Student: Which surface does this nanobody cover on its target, a putative SPP1-family phage head-tail adaptor?

Target: MPKKQTNNLRWKALLVVLTSDVDENDRPTIIRTFKRDIYFQDIGTTAQEKYLSLQAKTDVVRRIKVRWDKTITEKDNGIRIDGVDFNITRIYTDTEKREMELSLAYVN

Starting nanobody: DVQLQESGGGLVQAGGSLRLSCAASGSISRFQNMGWWRQAPGKEREFVARITRRGSTLLADSVKGRFTISIDSAENTLALQMNRLKPEDTAVYYCFAERRDPYWGQGTQVTVSS

Predicted structure:
Amino acid sequence: MPKKQTNNLRWKALLVVLTSDVDENDRPTIIRTFKRDIYFQDIGTTAQEKYLSLQAKTDVVRRIKVRWDKTITEKDNGIRIDGVDFNITRIYTDTEKREMELSLAYVN
Amino acid sequence: DVQLQESGGGLVQAGGSLRLSCAASGSISRFQNMGWWRQAPGKEREFVARITRRGSTLLADSVKGRFTISIDSAENTLALQMNRLKPEDTAVYYCFAERRDPYWGQGTQVTVSS
């Protein structure tokens, strides 16, 4: 299937699916499995977003803009950029522009 | 670099079985996940199954109870046993392996006739 191309979404990441599992010691763990390529624009973190992340005891380090995809959720998905996994802590959707903004925090 | 080669595809009647294999260059123990995706004509590639290096599996709902994914570490191969095949299972089946990025095989055709 051909990829969608936009001039503003130049960088490539991987969208992954999160599933619960256990490690070799029967401790809870999360398995991240490739779902598809996703293209993004890196956008800065707002002061309000940083403040809210500190209230929730998460540290948002990146905010990215991607094409709108209603199947992407904080619970079920993560983002992998240059081999580094991130949790999605917040989603803001602009349905008029068919875009979403994902706030990302490092996986602890 | 990483080379993946599928085999075992073909034509089978509905209700039948096929076993797909995927051979990998180099040790498969280096991959976090290995698995199978499939693509029917005119449709997007869809997830079928994956297995972790410790043997934990995840299967798509459409194939649960019919397909089984396994790894043979001694043979350095990944397998997909497909039972009770339906015409809807007709697709090109791709082996994948991922460490950081996914690597894909060339695909093998599975055709299920009614």

Tutor: Mostly strands, including target Thr19, Asp21, Ile31 through Lys35 and Arg80, plus the loop around Glu24. Nanobody numbering is sequential, not an antibody scheme. Every structure and binding outcome here comes from computation rather than experiment.

Student: What does Q32D/E98L do in the first trial?

Tutor: It is predicted to improve binding. In CDR1, Gln32 has no steady contact, whereas Asp32 forms a salt bridge with target Arg80. In CDR3, Leu98 gives up glutamate's bridge to that arginine and its hydrogen bond to the target's Phe34 backbone, and only grazes the surface. Binder Phe96 now packs on that phenylalanine, and the backbone hydrogen bond to Arg80 passes from binder Arg100 to Arg99. Relocating the acid may help, but neither substitution is isolated. Both enter the working design.

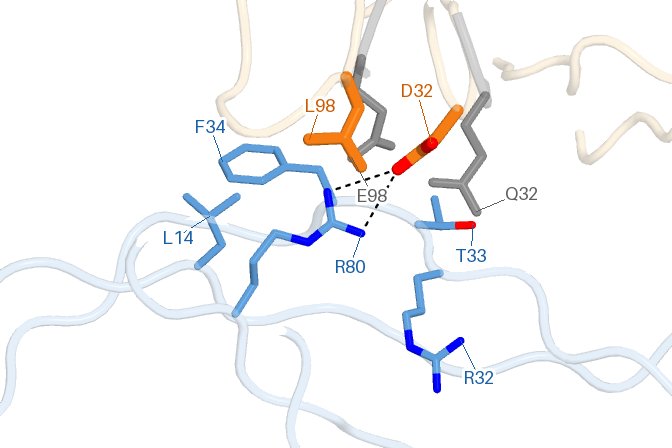
Q32D/E98L near target Arg32, Phe34 and Arg80, with old side chains gray, new ones orange and target residues blue. Dashes in these pictures mark polar contacts in a single prediction; the description keeps to bonds found in a majority of the models.

Student: What about L98V/R99S?

Tutor: That is predicted to be severely damaging. Leu98 lightly touches the target, and the Arg99 backbone bonds to target Arg80. The variant cannot be placed reliably, so its contacts are unknown. Perhaps branching at valine's beta carbon disturbs the loop.

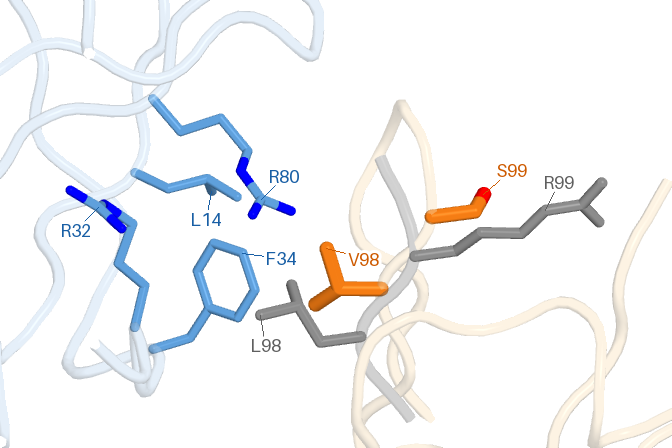
L98V/R99S near target Leu14, Phe34 and Arg80.

Student: And R100N?

Tutor: It is predicted to be tolerated, with little change. Both side chains rest against target Gly83, a contact that apparently needs no charge. The working design keeps arginine.

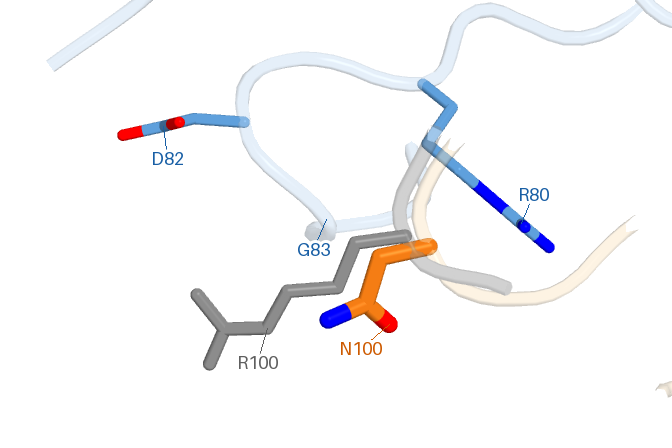
R100N beside target Arg80, Asp82 and Gly83.

Student: How does T52R fare in CDR2?

Tutor: Predicted binding is badly impaired. Thr52 packs against target Ile31, and arginine leaves no trustworthy model of the complex. A long, charged side chain may not fit where the compact threonine sits.

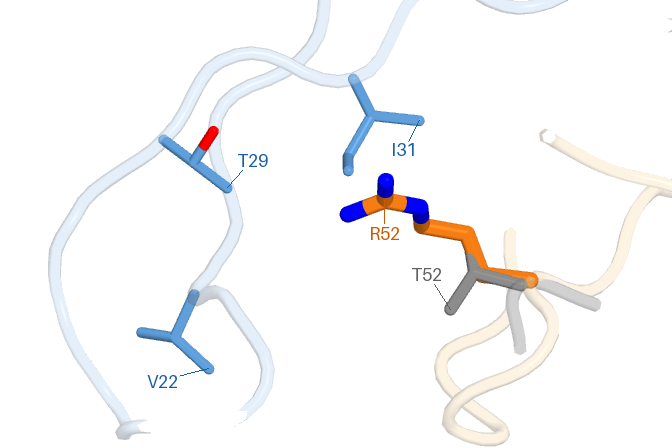
T52R near target Val22, Thr29 and Ile31.

Student: What happens with R50Y/S56I?

Tutor: The pair is predicted to be very damaging. Tyr50 still packs on target Thr33 but loses arginine's hydrogen bond to it and its contact with Ile31. Ile56 trades serine's hydrogen bond to target Asp21 for packing on Asp23, Thr29 and Ile31. Binder Thr52 and Arg54 lose their contacts, while Leu58 and Leu98 gain some. The new packing seems a poor exchange for those polar bonds.

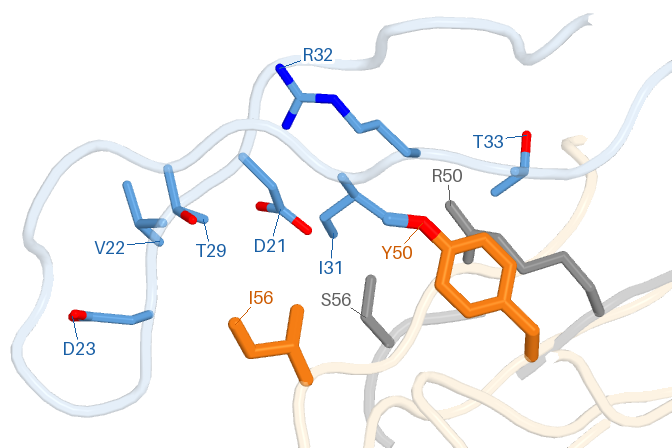
R50Y/S56I near target Asp21, Ile31 and Thr33.

Student: And N33H/P102I?

Tutor: Together they are predicted to be tolerated. Asn33 bonds to the target's Arg32 backbone; histidine instead bonds to the Phe34 backbone and packs on Thr33. Ile102, like proline, covers target Leu14 and Phe34. Binder Asp101 gains a salt bridge to target Lys12, and Leu98 packs on target Arg80, but Phe96 loses its contact. Gains and losses may cancel, and neither substitution is kept.

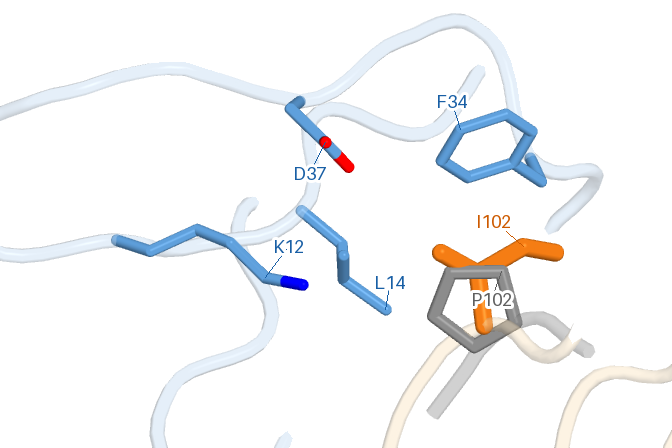
P102I beside target Lys12, Leu14, Phe34 and Asp37.

Student: What comes of L98H/R100K?

Tutor: It is predicted to impair binding sharply. Leu98's light contacts and Arg100's packing on target Gly83 give way to an uncertain binding mode. Since position 100 accepts asparagine, I suspect the polar histidine ring, though lysine could contribute.

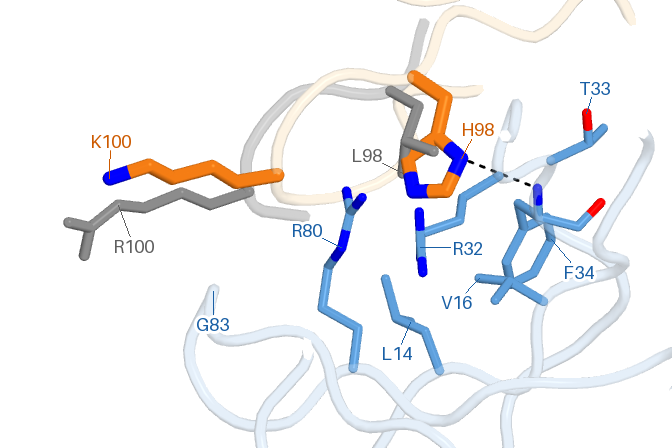
L98H/R100K near target Phe34, Arg80 and Gly83.

Student: How about R54K/L98W?

Tutor: This is predicted to be highly damaging. Arg54 lies against target Asp23, and Leu98 brushes Leu14, Arg32, Phe34 and Arg80. No dependable complex emerges. Lysine preserves the charge, so tryptophan's bulk is a plausible but unproven cause.

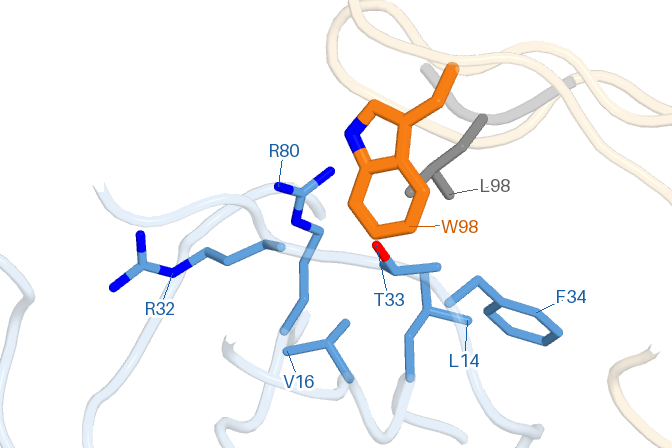
L98W near target Leu14, Arg32, Phe34 and Arg80.

Student: And F96V/R100L?

Tutor: The pair is predicted to impair binding. Val96 loses phenylalanine's packing on target Phe34, probably because it is too short. Leu100 only skims target Leu14, Arg80 and Gly83, where arginine sits against the glycine. Either loss could matter.

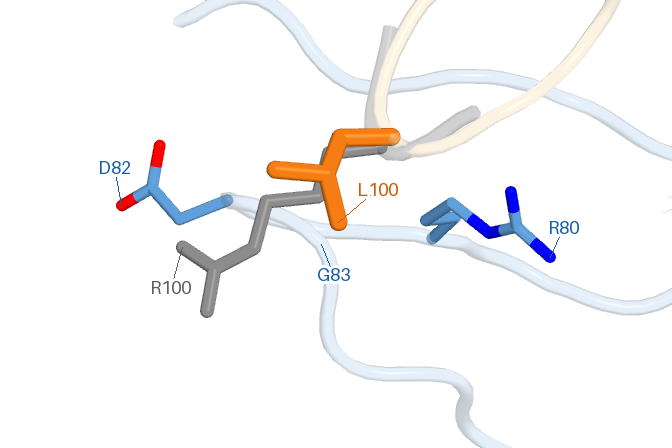
R100L beside target Arg80, Asp82 and Gly83.

Student: What does R54H/F96L do?

Tutor: It is predicted to be advantageous. His54 keeps arginine's packing on target Asp23 and adds a hydrogen bond to the Val22 backbone. Leu96 still reaches target Phe34, so that contact needs no aromatic partner. The added bond may explain the gain, though the effects cannot be separated. Both join the working design.

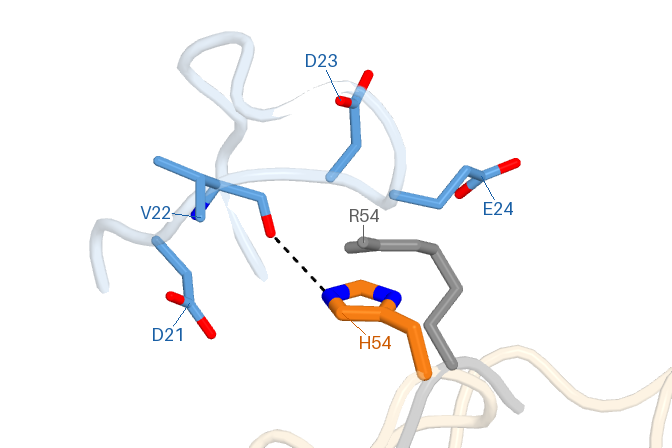
R54H beside target Asp21, Val22, Asp23 and Glu24.

Student: What about R100N in this background?

Tutor: Again it is predicted to be tolerated. Arg100 here bonds to target Arg80 and the Asp82 backbone, and packs on Asp82 and Gly83. Asparagine retains only the glycine contact, suggesting the others add little. Arginine stays.

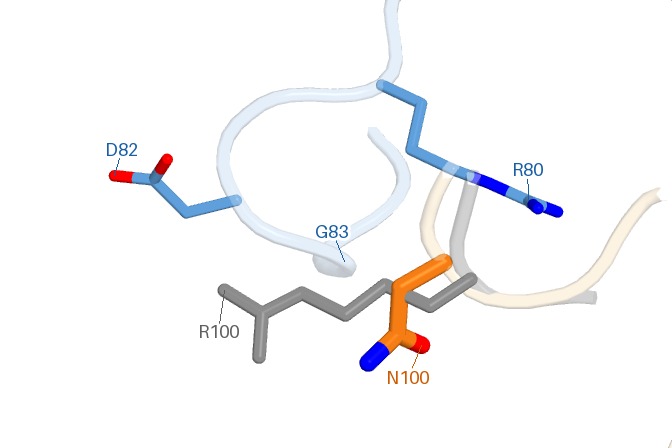
R100N near target Arg80, Asp82 and Gly83.

Student: And R99T?

Tutor: Predicted binding is essentially unchanged. Position 99 bonds to target Arg80 through its backbone, which threonine does as well as arginine. The substitution is not carried forward.

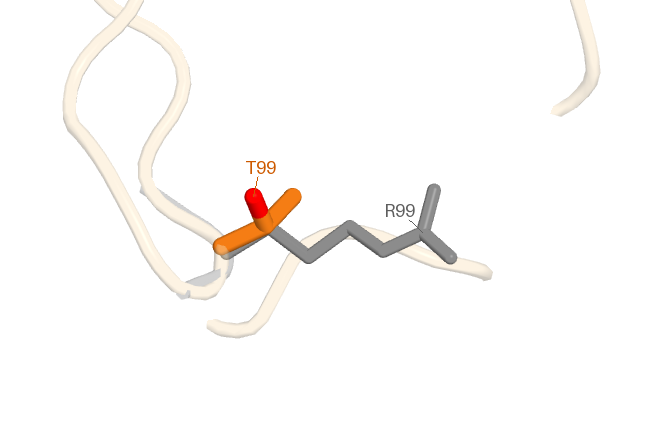
R99T, with no target residue close enough to be drawn.

Student: How does T52I/S56Q turn out?

Tutor: It is predicted to damage binding severely. Thr52 packs on target Ile31 and Ser56 bonds to Asp21, but the variant has no reliable placement. Both replacements are larger and may crowd this part of CDR2.

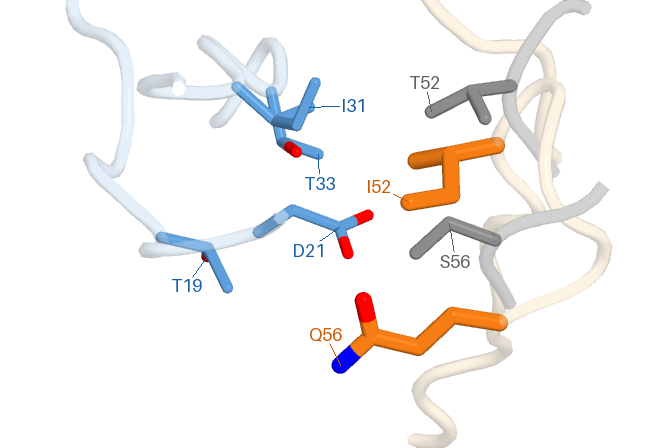
T52I/S56Q near target Thr19, Asp21, Ile31 and Thr33.

Student: What about P102R?

Tutor: This substitution is predicted to improve binding. Arginine preserves proline's packing on target Leu14 and Phe34 and adds a salt bridge to Asp37. It approaches the like-charged target Lys12, but binder Asp101 now pairs with that lysine, perhaps offsetting the repulsion. Leu98 also settles against target Arg80. Those two side effects appear with N33H/P102I without a net gain, which points to the Asp37 bridge. Arg102 enters the working design.

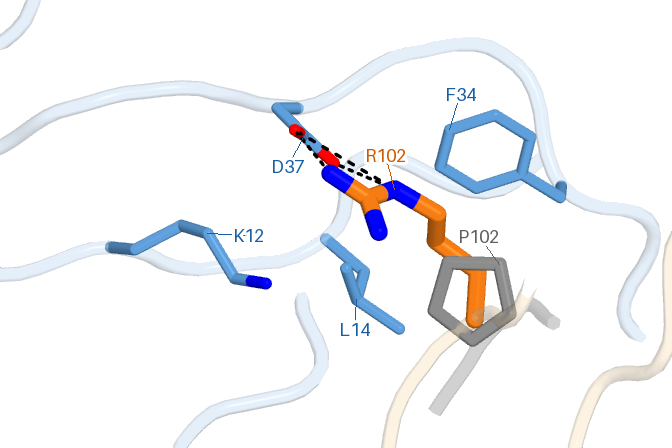
P102R beside target Lys12, Leu14, Phe34 and Asp37.

Student: And L96Y?

Tutor: Tyrosine is predicted to be damaging. Leucine packs on target Phe34, whereas tyrosine just grazes it and Thr33. Since phenylalanine can pack here in an earlier design, the extra hydroxyl may be the obstacle.

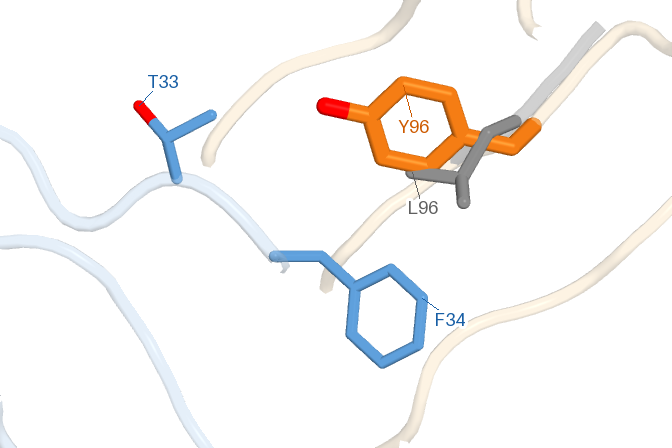
L96Y beside target Thr33 and Phe34.

Student: What happens with L98R/D101F?

Tutor: Predicted binding is greatly impaired, and the complex becomes uncertain. Arginine would put positive charge where Leu98 packs on target Arg80, while phenylalanine cannot replace Asp101's salt bridge to target Lys12. Either could be responsible.

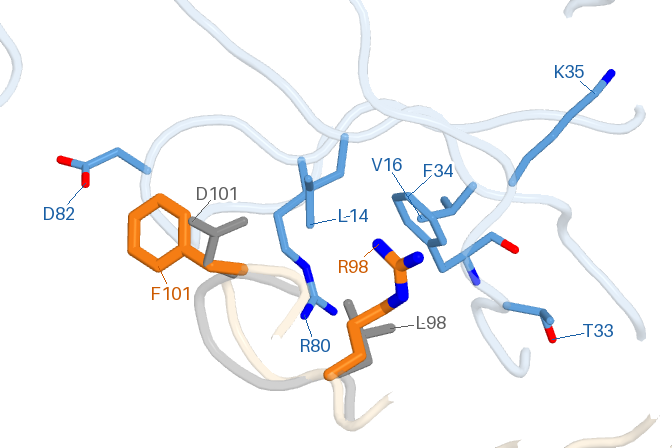
L98R/D101F laid onto the earlier design's pose, near target Phe34, Arg80 and Asp82.

Student: How about T52I/L98W?

Tutor: These are predicted to be strongly damaging. Thr52 and Leu98 pack on target Ile31 and Arg80 respectively, and their replacements yield no convincing complex. Each also appears in another unfavorable pair, which suggests crowding without establishing it.

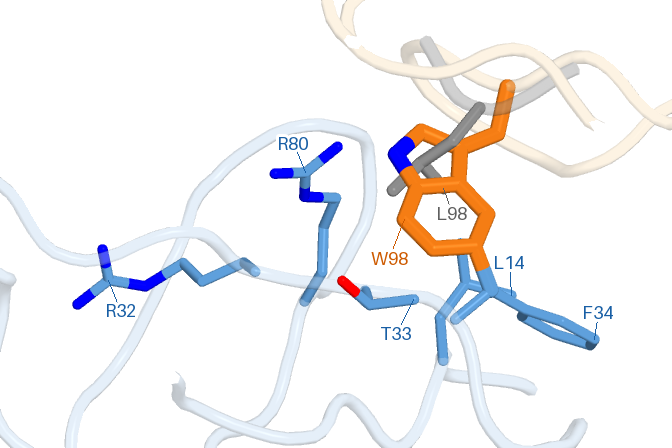
L98W near target Leu14, Thr33, Phe34 and Arg80.

Student: And N33K/R99E?

Tutor: The pair is predicted to impair binding heavily. Asn33 bonds to the target's Arg32 backbone, and the Arg99 backbone to target Arg80. The variant's position is unresolved. Lysine may fit poorly against the strand, or glutamate may disturb CDR3; the contacts do not say.

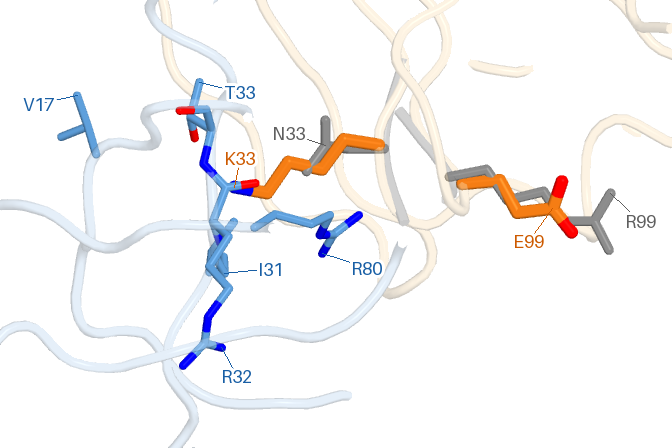
N33K/R99E laid onto the earlier design's pose, near target Arg32, Thr33 and Arg80.

Student: What does R100K/R102F do?

Tutor: It is predicted to be very damaging, leaving no credible arrangement. Arg100 here forms a salt bridge with target Asp82, and Arg102 with Asp37. Phenylalanine cannot keep the latter, but proline and isoleucine manage without it, so ring bulk or Lys100 may also matter.

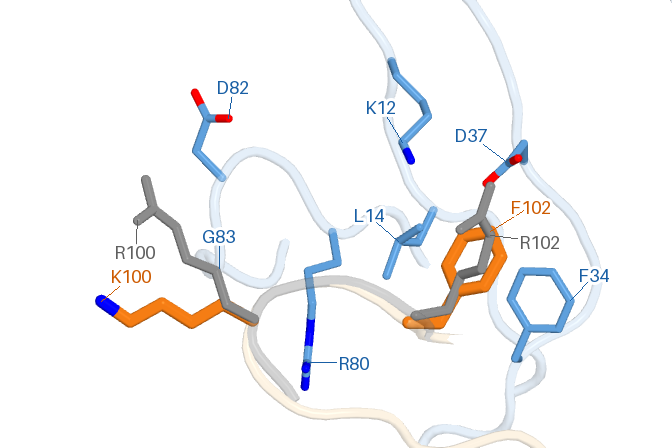
R100K/R102F near target Phe34, Asp37 and Asp82.

Student: Which design is best overall?

Tutor: The one carrying Q32D/R54H/F96L/E98L/P102R. It is predicted to bind far better than the start, with a confidently modelled interface.

Final nanobody: DVQLQESGGGLVQAGGSLRLSCAASGSISRFDNMGWWRQAPGKEREFVARITRHGSTLLADSVKGRFTISIDSAENTLALQMNRLKPEDTAVYYCLALRRDRYWGQGTQVTVSS

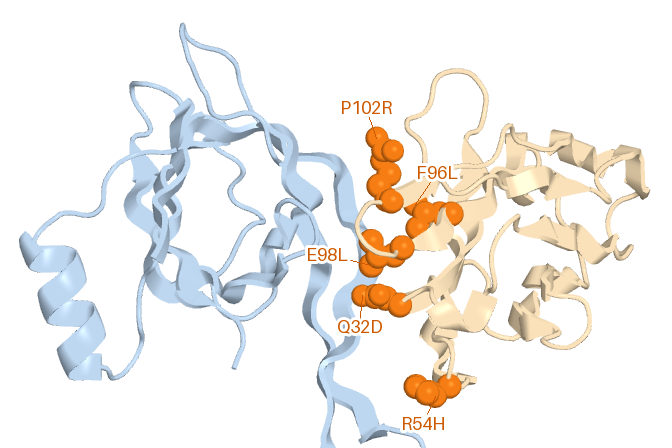
The whole final complex, with the target pale blue, the binder pale orange and side chains that differ from the start as orange spheres.

Student: So what does this target want from a binder?

Tutor: The predictions favor nonpolar cover for target Phe34, supplied by binder Leu96, the stem of Arg102 and framework Trp37 and Trp104. Around it they favor complementary charges: binder Asp32 with target Arg80, Asp101 with Lys12, and Arg102 with Asp37. Binder Leu98 packs on Arg80, and Asn33 bonds to the target's Arg32 backbone.

In CDR2 they favor polar side chains: Arg50 bonding to target Thr19 and Thr33, compact Thr52 against Ile31, small Ser56 bonding to Asp21, and His54, which in the final model bonds to Glu24. Binder positions 99 and 100 are more forgiving, accepting threonine and asparagine respectively.

The predictions argue against arginine at binder position 52 and tyrosine at 96. With less certainty, because the substitutions come in pairs, they also discourage enlarging 56, shortening 96 to valine, replacing Leu98, and trading CDR2 hydrogen bonds for hydrophobic bulk.